# Antibody Fv replacements against an Actinomycetes thioredoxin family protein

Target, a thioredoxin family protein: MTATVQFDVFTSAFCGACTRTRAVLARAAEYIPGSTVVEHPIETEPDLAESLGIASTPTVIVRDSTGAEALRLTGVPNVHHVLAAGVRVLEQAPPHVPSP

Starting Fv, numbered sequentially along each chain: VH: DVQLQESGPSLVKPSQTLSLTCSVTGDTRRVYAWSWIRKFPGNRLEYMGYVLYGDYTAYNPSLKSRISITRDTSKNQYYLDLNSVTTEDTATYYCANFSGQYWGQGTLVTVSA VL: DIVLTQSPATLSVTPGNSVSLSCRASQSVGNEFHWYQQKSHESPRLLIKYASQRESGIPSRFSGSGSGTDFTLSINSVETEDFGMYFCQQTFDASRTFGGGTKLEIK

Co-folded model of the target and the binder:
């Protein structure tokens, strides 16, 4: 199993900061093998946003390979914040399972 | 388990370029970004910078015009070049993965006329 | 650069007693904050990541707390193997600054 990192971005409609955050995440993902980006519009996922304490959009939750929240980024992150978060999560993942 | 090892000269003259190599062995797939840190006399640590996939780099602003970190994936090696050194660059140099889980043993580099 | 100020510079303790080490950042770093131990002639060892998460293999007597600008490393019942240097680090910005260190020594 290859280590993975997931960026859960919580967004809202008519949100320029969310548009910028999408672009930043897309660019950062080019440098992070094993990364995924999943968008969660708060209008269609209000219960999830509430259970995670999402107080503003955009908010990015960075999750390790077990699905656990490692950190969260509020506001529009820059590319190296996303890269640093992703790399640290990938490096702290459990050891790779050997292939036959 | 990942092993890192620094290599390079232990003595460099002022104004020259300090060049070091970090060799990575073991489960190399567990290292996603390659960084350099140095420890000055007096126990002060300074994070120097890192390189990652696609050769994206980020450097400590205090070093920005003098530092270059590069890698050769075919050799599982990465490199530090620090230009125009002075005696104030005398330090023990460490390579480490980005998150600080794996460190080399460190190599003392003295800058002396 | 974000400056990290560690206090005290030196902390003398009798083994078995508990101690707290302080680190203050010149601006908020959220939880992008980590603690390292470095013993004589060894490389740094990551103890606590993201302010409060113990790294795998680190004894439970080590714990971290704080957020924003004020951070604390606590060591309950110090053991003789714990003596050495302790450094805080922020990773909020690209300088990824370390504090000046606290020396933990036997009283």
């Amino acid at each position: 199993m290859t280590a993975t990192v997931q960026f859960d971005v919580f967004t809202s409609a008519f949100c320029g900061a969310c548009t910028r955050t999408r672009a930043v995440l897309a660019r950062a993902a080019e440098y992070i093998p094993g990364s995924t980006v999943v968008e969660h519009p708060i209008e269609t996922e209000p219960d999830l946003a509430e259970s995670l304490g999402i107080a503003s959009t955009p908010t990015v939750i960075v999750r390790d390979s077990t699905g656990a929240e490692a950190l969260r980024l509020t506001g529009v992150p820059n590319v190296h914040h996303v890269l640093a978060a992703g790399v640290r999560v990938l490096e702290q993942a459990p050891p790779h399972v050997p292939s036959p | 388990d990942v092993q890192l090892q620094e290599s390079g000269p232990s003595l460099v003259k002022p104004s020259q370029t300090l060049s070091l190599t970090c060799s990575v062995t073991g489960d190399t797939r567990r290292v996603y970004a390659w960084s350099w840190i140095r420890k000055f006399p007096g126990n002060r640590l300074e994070y120097m910078g890192y390189v990652l996939y696609g050769d994206y780099t980020a450097y400590n602003p205090s070093l920005k015009s003098r530092i270059s970190i590069t890698r050769d994936t075919s050799k599982n090696q990465y490199y530090l070049d620090l230009n125009s050194v002075t005696t104030e660059d005398t330090a023990t140099y460490y390579c480490a993965n980005f998150s600080g889980q794996y460190w080399g043993q460190g190599t003392l580099v003295t800058v002396s006329a | 650069d974000i400056v990290l100020t560690q206090s005290p510079a030196t902390l003398s303790v009798t083994p078995g007693n508990s101690v707290s080490l302080s680190c203050r950042a010149s601006q908020s770093v959220g939880n992008e904050f980590h603690w390292y131990q470095q013993k004589s002639h060894e490389s740094p060892r990551l103890l606590i990541k993201y302010a409060s998460q113990r790294e795998s293999g680190i004894p439970s007597r080590f714990s971290g707390s704080g957020s924003g600008t004020d951070f604390t490393l606590s060591i309950n019942s110090v053991e003789t193997e714990d003596f050495g240097m302790y450094f805080c680090q922020q990773t909020f910005d690209a300088s990824r600054t370390f504090g000046g260190g606290t020396k933990l020594e036997i009283k």

All structures and binding outcomes here were computed rather than measured.

## Heavy-chain Y56N/F98H/S99D, light-chain Y50F

This mutant behaved in prediction as a severely compromised binder and could not be placed reliably. Heavy-chain Y56 had rested on target Y31, H80 and L83, and heavy-chain F98 on target A84, V87 and R88. More polar side chains probably suited these patches poorly, and heavy-chain D99 may have repelled target E91, but no replacement was isolated.

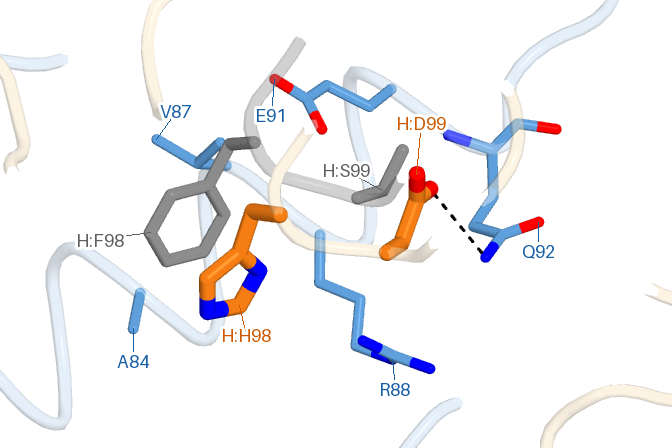
Heavy-chain F98H/S99D near target V87 and E91, with old side chains gray, new ones orange and target residues blue. Here and below, any dashes link polar atoms that lie close in one sampled model; the discussion ignores those that don't recur across predictions.

## Heavy-chain Y32L

Honestly, the Y32L mutant looked like a step backward in predicted binding. Leucine kept tyrosine's contacts with target L90 and E91, yet heavy-chain Q101 lost its hydrogen bond to target E91, and heavy-chain L52 left target Y31. A new bond from light-chain H34 to target R88 apparently did not compensate.

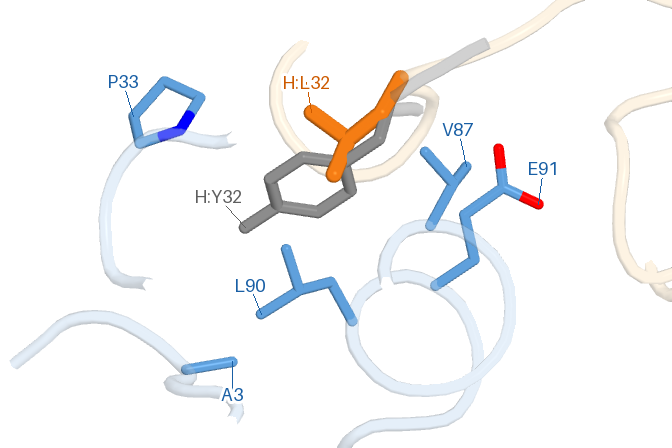
Heavy-chain Y32L near target L90 and E91.

## Heavy-chain L52F

L52F was worth a look, because it hardly moved predicted binding. Phenylalanine stayed on target L83 and exchanged target Y31 for V87, perhaps an even hydrophobic trade. The parent sequence stayed unchanged.

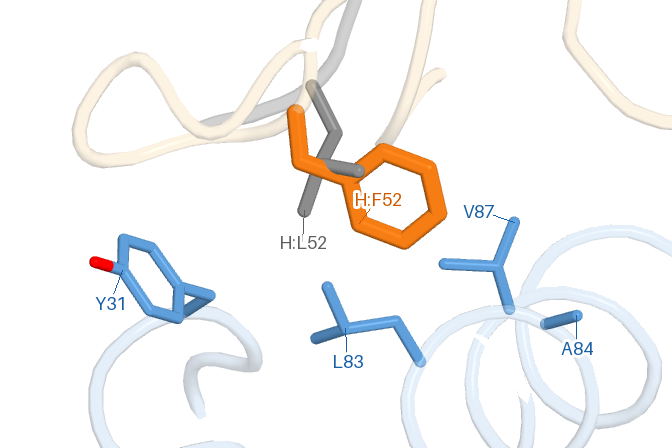
Heavy-chain L52F near target Y31, L83 and V87.

## Heavy-chain R29K/S99R, light-chain N31D/E32Y

Prediction placed this mutant below the parent sequence. Only heavy-chain S99 had made substantial contacts, including hydrogen bonds to target E91. The mutant's position on the target was uncertain, leaving the cause unresolved.

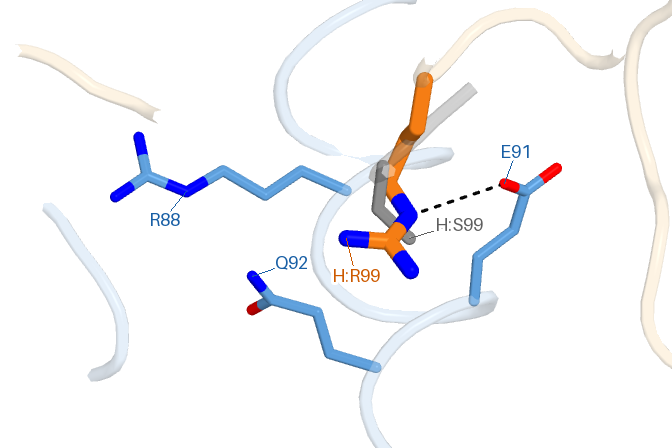
Heavy-chain S99R near target R88, E91 and Q92.

## Heavy-chain R29Y/G54A, light-chain K49L/Y50R

This mutant behaved in the model as a binder equivalent to the parent sequence and was not kept. Heavy-chain Y29 reached target H96, and heavy-chain A54 settled against target Y31. However, light-chain K49L removed a hydrogen bond to target Q92, and light-chain R50 put positive charge beside target R88, possibly cancelling those gains.

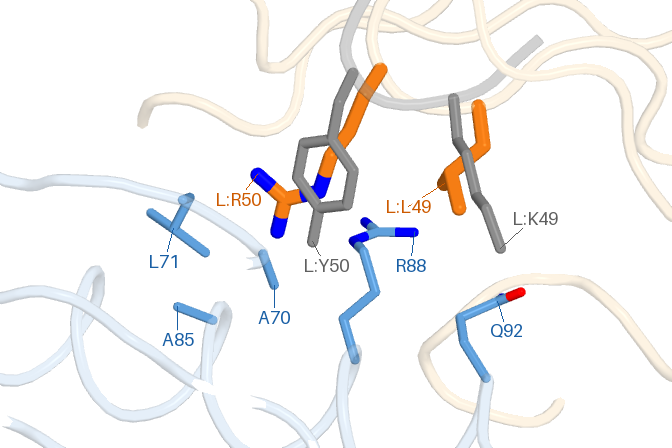
Light-chain K49L/Y50R near target L71, R88 and Q92.

## Heavy-chain A33G/L52F/S99R

The A33G/L52F/S99R mutant looked like an improvement in predicted binding and became the parent sequence. The Fv shifted, and heavy-chain positions 33 and 97 lost their hydrogen bonds to target E91. Heavy-chain R99 now formed a salt bridge with that glutamate and lay along target V87 and R88, while heavy-chain F52 covered target Y31, L83 and V87.

Arginine's nonpolar stem and charged tip plausibly suited this mixed surface. Still, S99R had also appeared in a losing mutant and L52F alone was neutral, so the credit belonged to the combination.

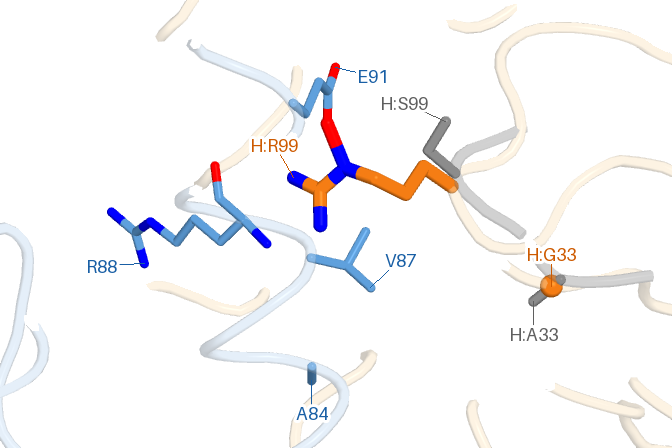
Heavy-chain A33G/S99R near target V87, R88 and E91, with the old binder laid onto the new pose.

## Heavy-chain Y32I, light-chain N31G/K49R

This mutant deserved a look, because it impaired predicted binding. Heavy-chain I32 no longer reached target L90, and light-chain G31, lacking a side chain, lost the hydrogen bond to target R88. Either loss could have mattered. Light-chain R49 only grazed target E91.

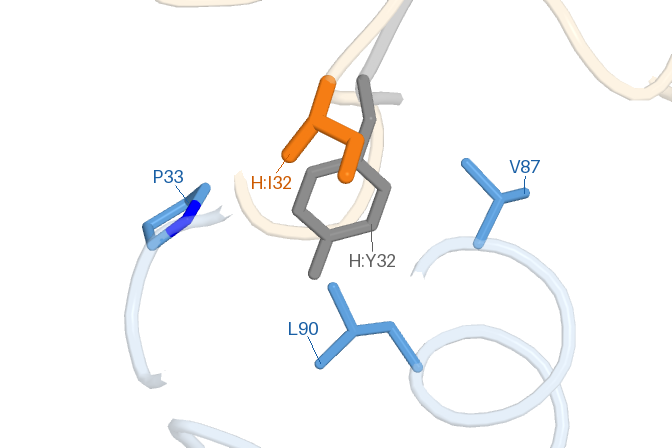
Heavy-chain Y32I near target P33, V87 and L90.

## Heavy-chain Q101E

Modelling placed Q101E above the parent sequence, and it was carried forward. Glutamine had no stable target contact in the shifted pose, while glutamate sat near the similarly charged target E91. Like charges normally repel, so the contacts did not explain the gain.

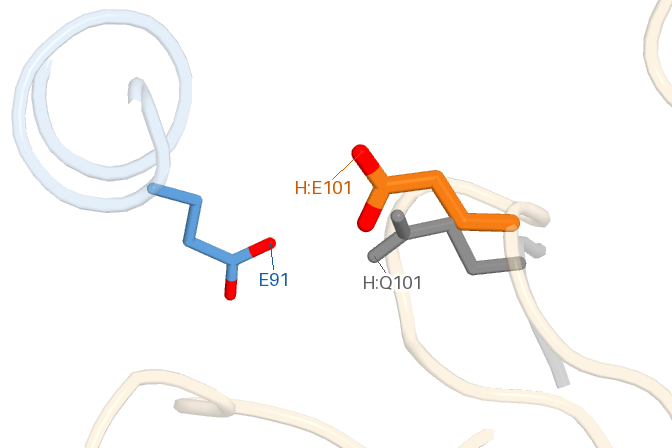
Heavy-chain Q101E near target E91.

## Heavy-chain Y32E/F52R/Y53F/E101D

Mutant Y32E/F52R/Y53F/E101D behaved as a far weaker predicted binder. The heavy-chain rings at 32 and 52 had together covered target P33, L83, V87 and L90. The Fv now sat differently, near target I42, A55 and T57, perhaps because charged side chains fitted the original hydrophobic patch poorly.

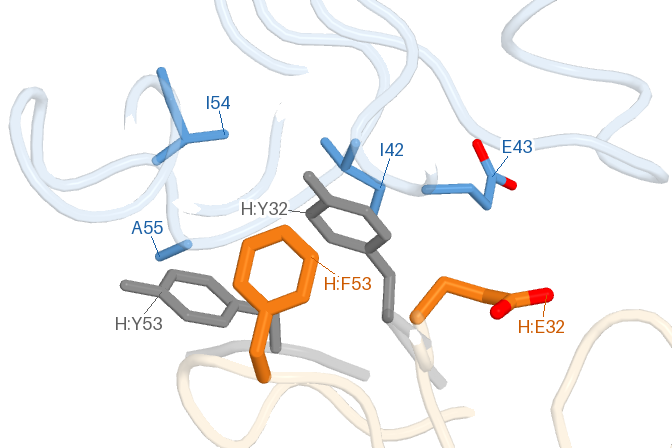
Heavy-chain Y32E/Y53F near target I42, E43, I54 and A55, with the old binder laid onto the new pose.

## Heavy-chain Y50E/F52T/E101Y

Honestly, Y50E/F52T/E101Y looked like a large step backward in prediction, with no dependable pose. Heavy-chain Y50 had hydrogen-bonded to target H80, and heavy-chain F52 had covered target Y31, L83 and V87. Removing both rings may have cost too much packing, although E101Y also displaced a favorable residue.

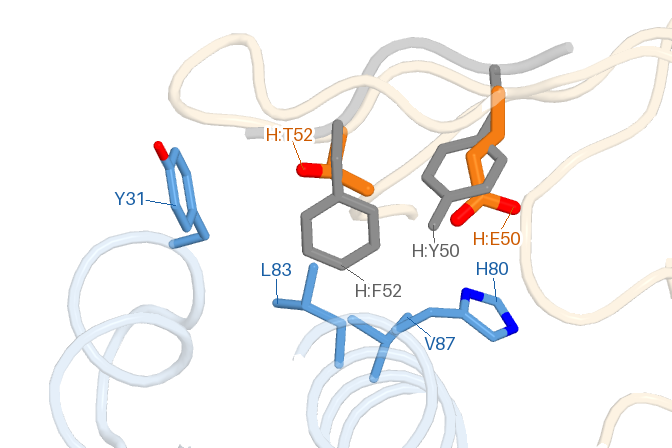
Heavy-chain Y50E/F52T near target H80, L83 and V87.

## Heavy-chain F98L

F98L merited attention, because it sharply impaired predicted binding. Phenylalanine had pressed against target H80 and V87, and with leucine the Fv found no convincing placement. Since leucine is also hydrophobic, the ring's size or flat shape probably mattered.

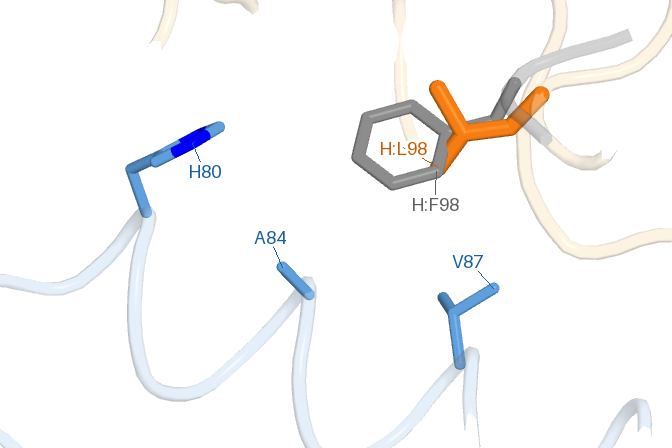
Heavy-chain F98L near target H80, A84 and V87.

## Heavy-chain V31R/Y53N, light-chain N31D/E55V

Prediction ranked this mutant above the parent sequence, and all four replacements were kept. Light-chain N31D turned a hydrogen bond with target R88 into a salt bridge. Heavy-chain N53 loosened contact with target Y31 and P33, heavy-chain R31 merely brushed target E91, and light-chain V55 made no lasting contact.

The salt bridge was the likeliest contributor, but N31D was never tested alone and had earlier appeared in a losing combination.

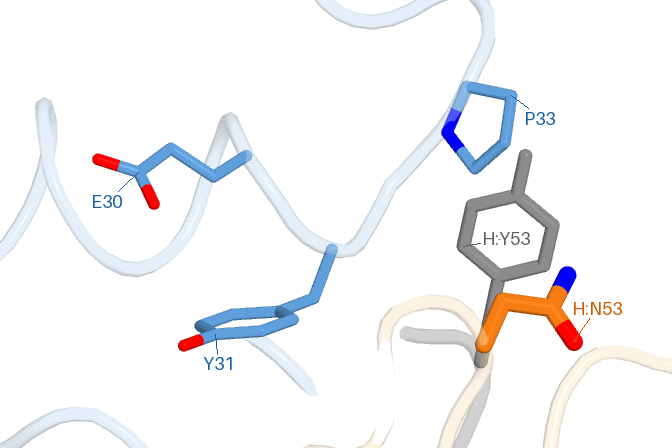
Heavy-chain Y53N near target E30, Y31 and P33.

## Heavy-chain Y50F

Mutant Y50F behaved in prediction much like the parent sequence and was not adopted. The ring stayed against target H80 without its hydrogen bond. Light-chain T91 also lost a bond to that histidine, while light-chain F92 and R96 gained bonds to it, suggesting that the hydroxyl was dispensable.

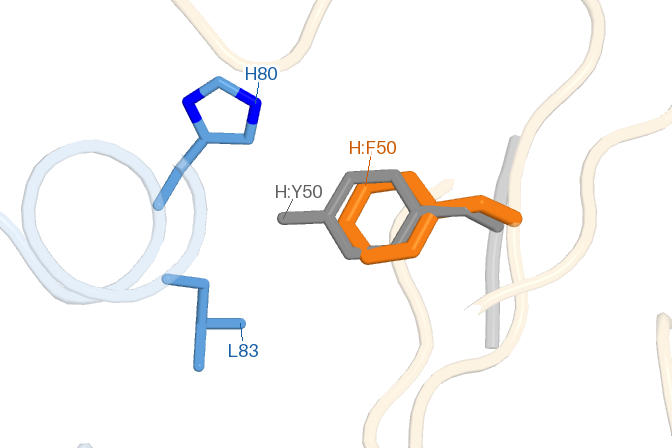
Heavy-chain Y50F near target H80 and L83.

## Heavy-chain R31Y

Honestly, R31Y looked like a wash in predicted binding, and arginine stayed. Both residues only skimmed target E91, which probably left their chemistry little to influence.

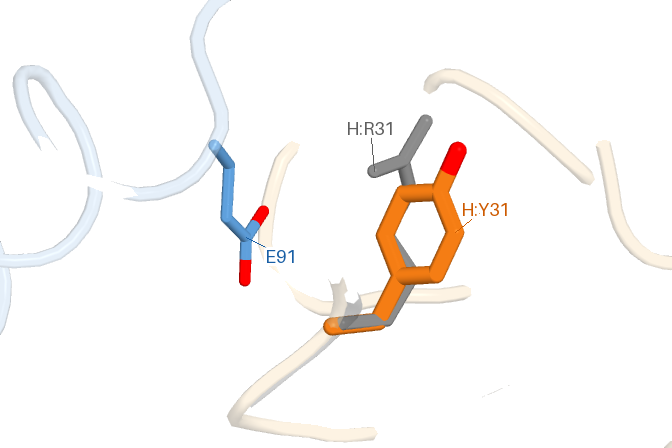
Heavy-chain R31Y near target E91.

## Heavy-chain F52Y/N53D/Y56T, light-chain D31L

This mutant was worth a look, because it greatly weakened predicted binding. No reliable pose emerged. Heavy-chain Y56 had covered target Y31, V79 and L83, a wide span for threonine, and light-chain L31 could not form a salt bridge with target R88. Both were plausible causes, though neither was isolated.

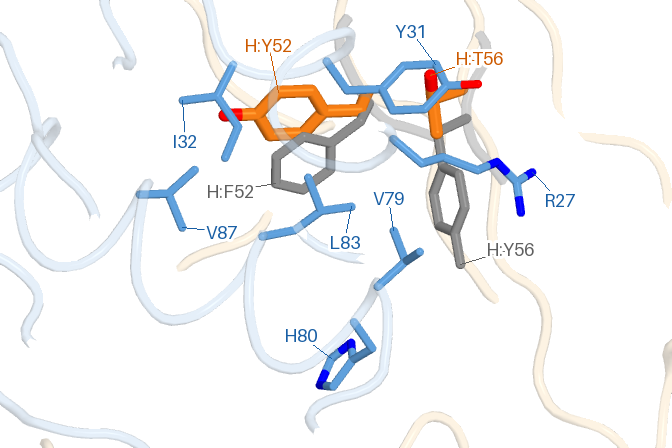
Heavy-chain F52Y/Y56T near target Y31, V79, L83 and V87, with the mutant laid onto the earlier pose.

## Heavy-chain Y50W/Y56H/R99H

Modelling placed Y50W/Y56H/R99H far below the parent sequence. Both new histidines preserved their predecessors' packing partners, but heavy-chain H99 lacked the salt bridge to target E91. Heavy-chain W50 met target L83 instead of H80, and light-chain T91 and R96 also lost contacts with target H80. Weakening both polar anchors could have explained the drop.

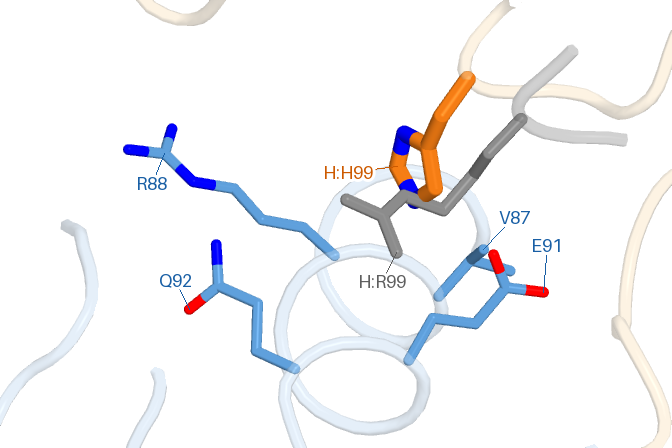
Heavy-chain R99H near target V87, R88 and E91.

## Light-chain D93Q

Mutant D93Q behaved as a predicted equal of the parent sequence and was not retained. Its backbone hydrogen bond to target H80 disappeared, as did the salt bridge between light-chain E32 and target R88. The contacts did not reveal why these losses cost so little.

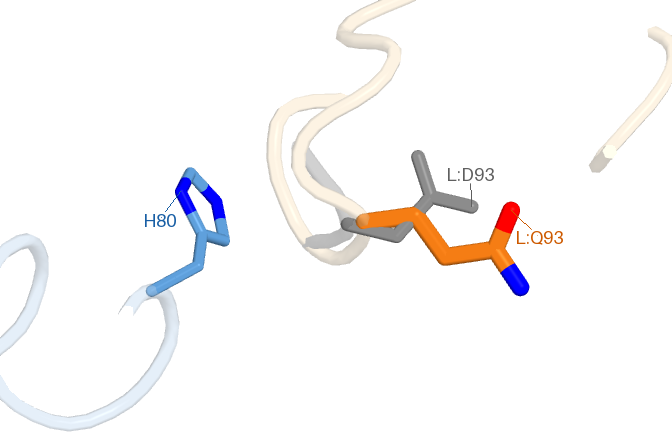
Light-chain D93Q near target H80.

## The resulting design and the target's preferences

The best design carried heavy-chain V31R/A33G/L52F/Y53N/S99R/Q101E and light-chain N31D/E55V. It was predicted to bind far better than the starting Fv, with a confidently modelled interface.

Final Fv: VH: DVQLQESGPSLVKPSQTLSLTCSVTGDTRRRYGWSWIRKFPGNRLEYMGYVFNGDYTAYNPSLKSRISITRDTSKNQYYLDLNSVTTEDTATYYCANFRGEYWGQGTLVTVSA VL: DIVLTQSPATLSVTPGNSVSLSCRASQSVGDEFHWYQQKSHESPRLLIKYASQRVSGIPSRFSGSGSGTDFTLSINSVETEDFGMYFCQQTFDASRTFGGGTKLEIK

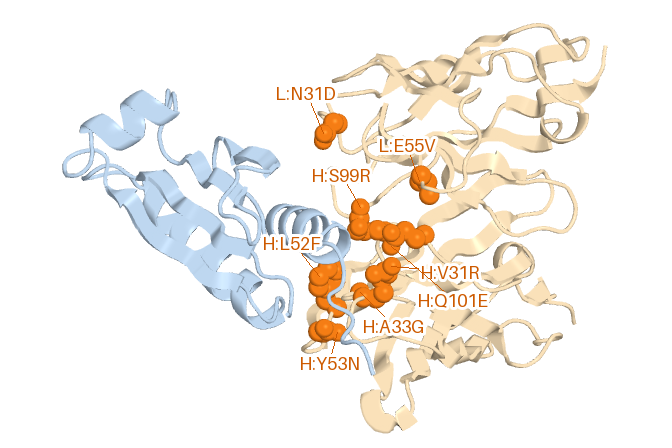
The final complex, with the target pale blue, the binder pale orange and side chains that differ from the start as orange spheres.

The predictions favored aromatic side chains over target Y31, P33 and the helical face from V79 to L90. Heavy-chain F98 and Y32 had the clearest support, since leucine alone hurt at either position, severely at 98. Heavy-chain F52 and Y56 extended this cover, though support for them came only from combined replacements. At heavy-chain 50, tyrosine and phenylalanine served similarly against target H80, which the light-chain loop from 91 to 96 also held.

The favored designs added complementary charges: heavy-chain R99 against target E91, and light-chain D31 and E32 against target R88. Heavy-chain E101 helped for reasons the contacts left unclear. The predictions argued against combinations that traded the central rings for small or charged side chains, or that gave up the salt bridge of heavy-chain R99 or light-chain D31.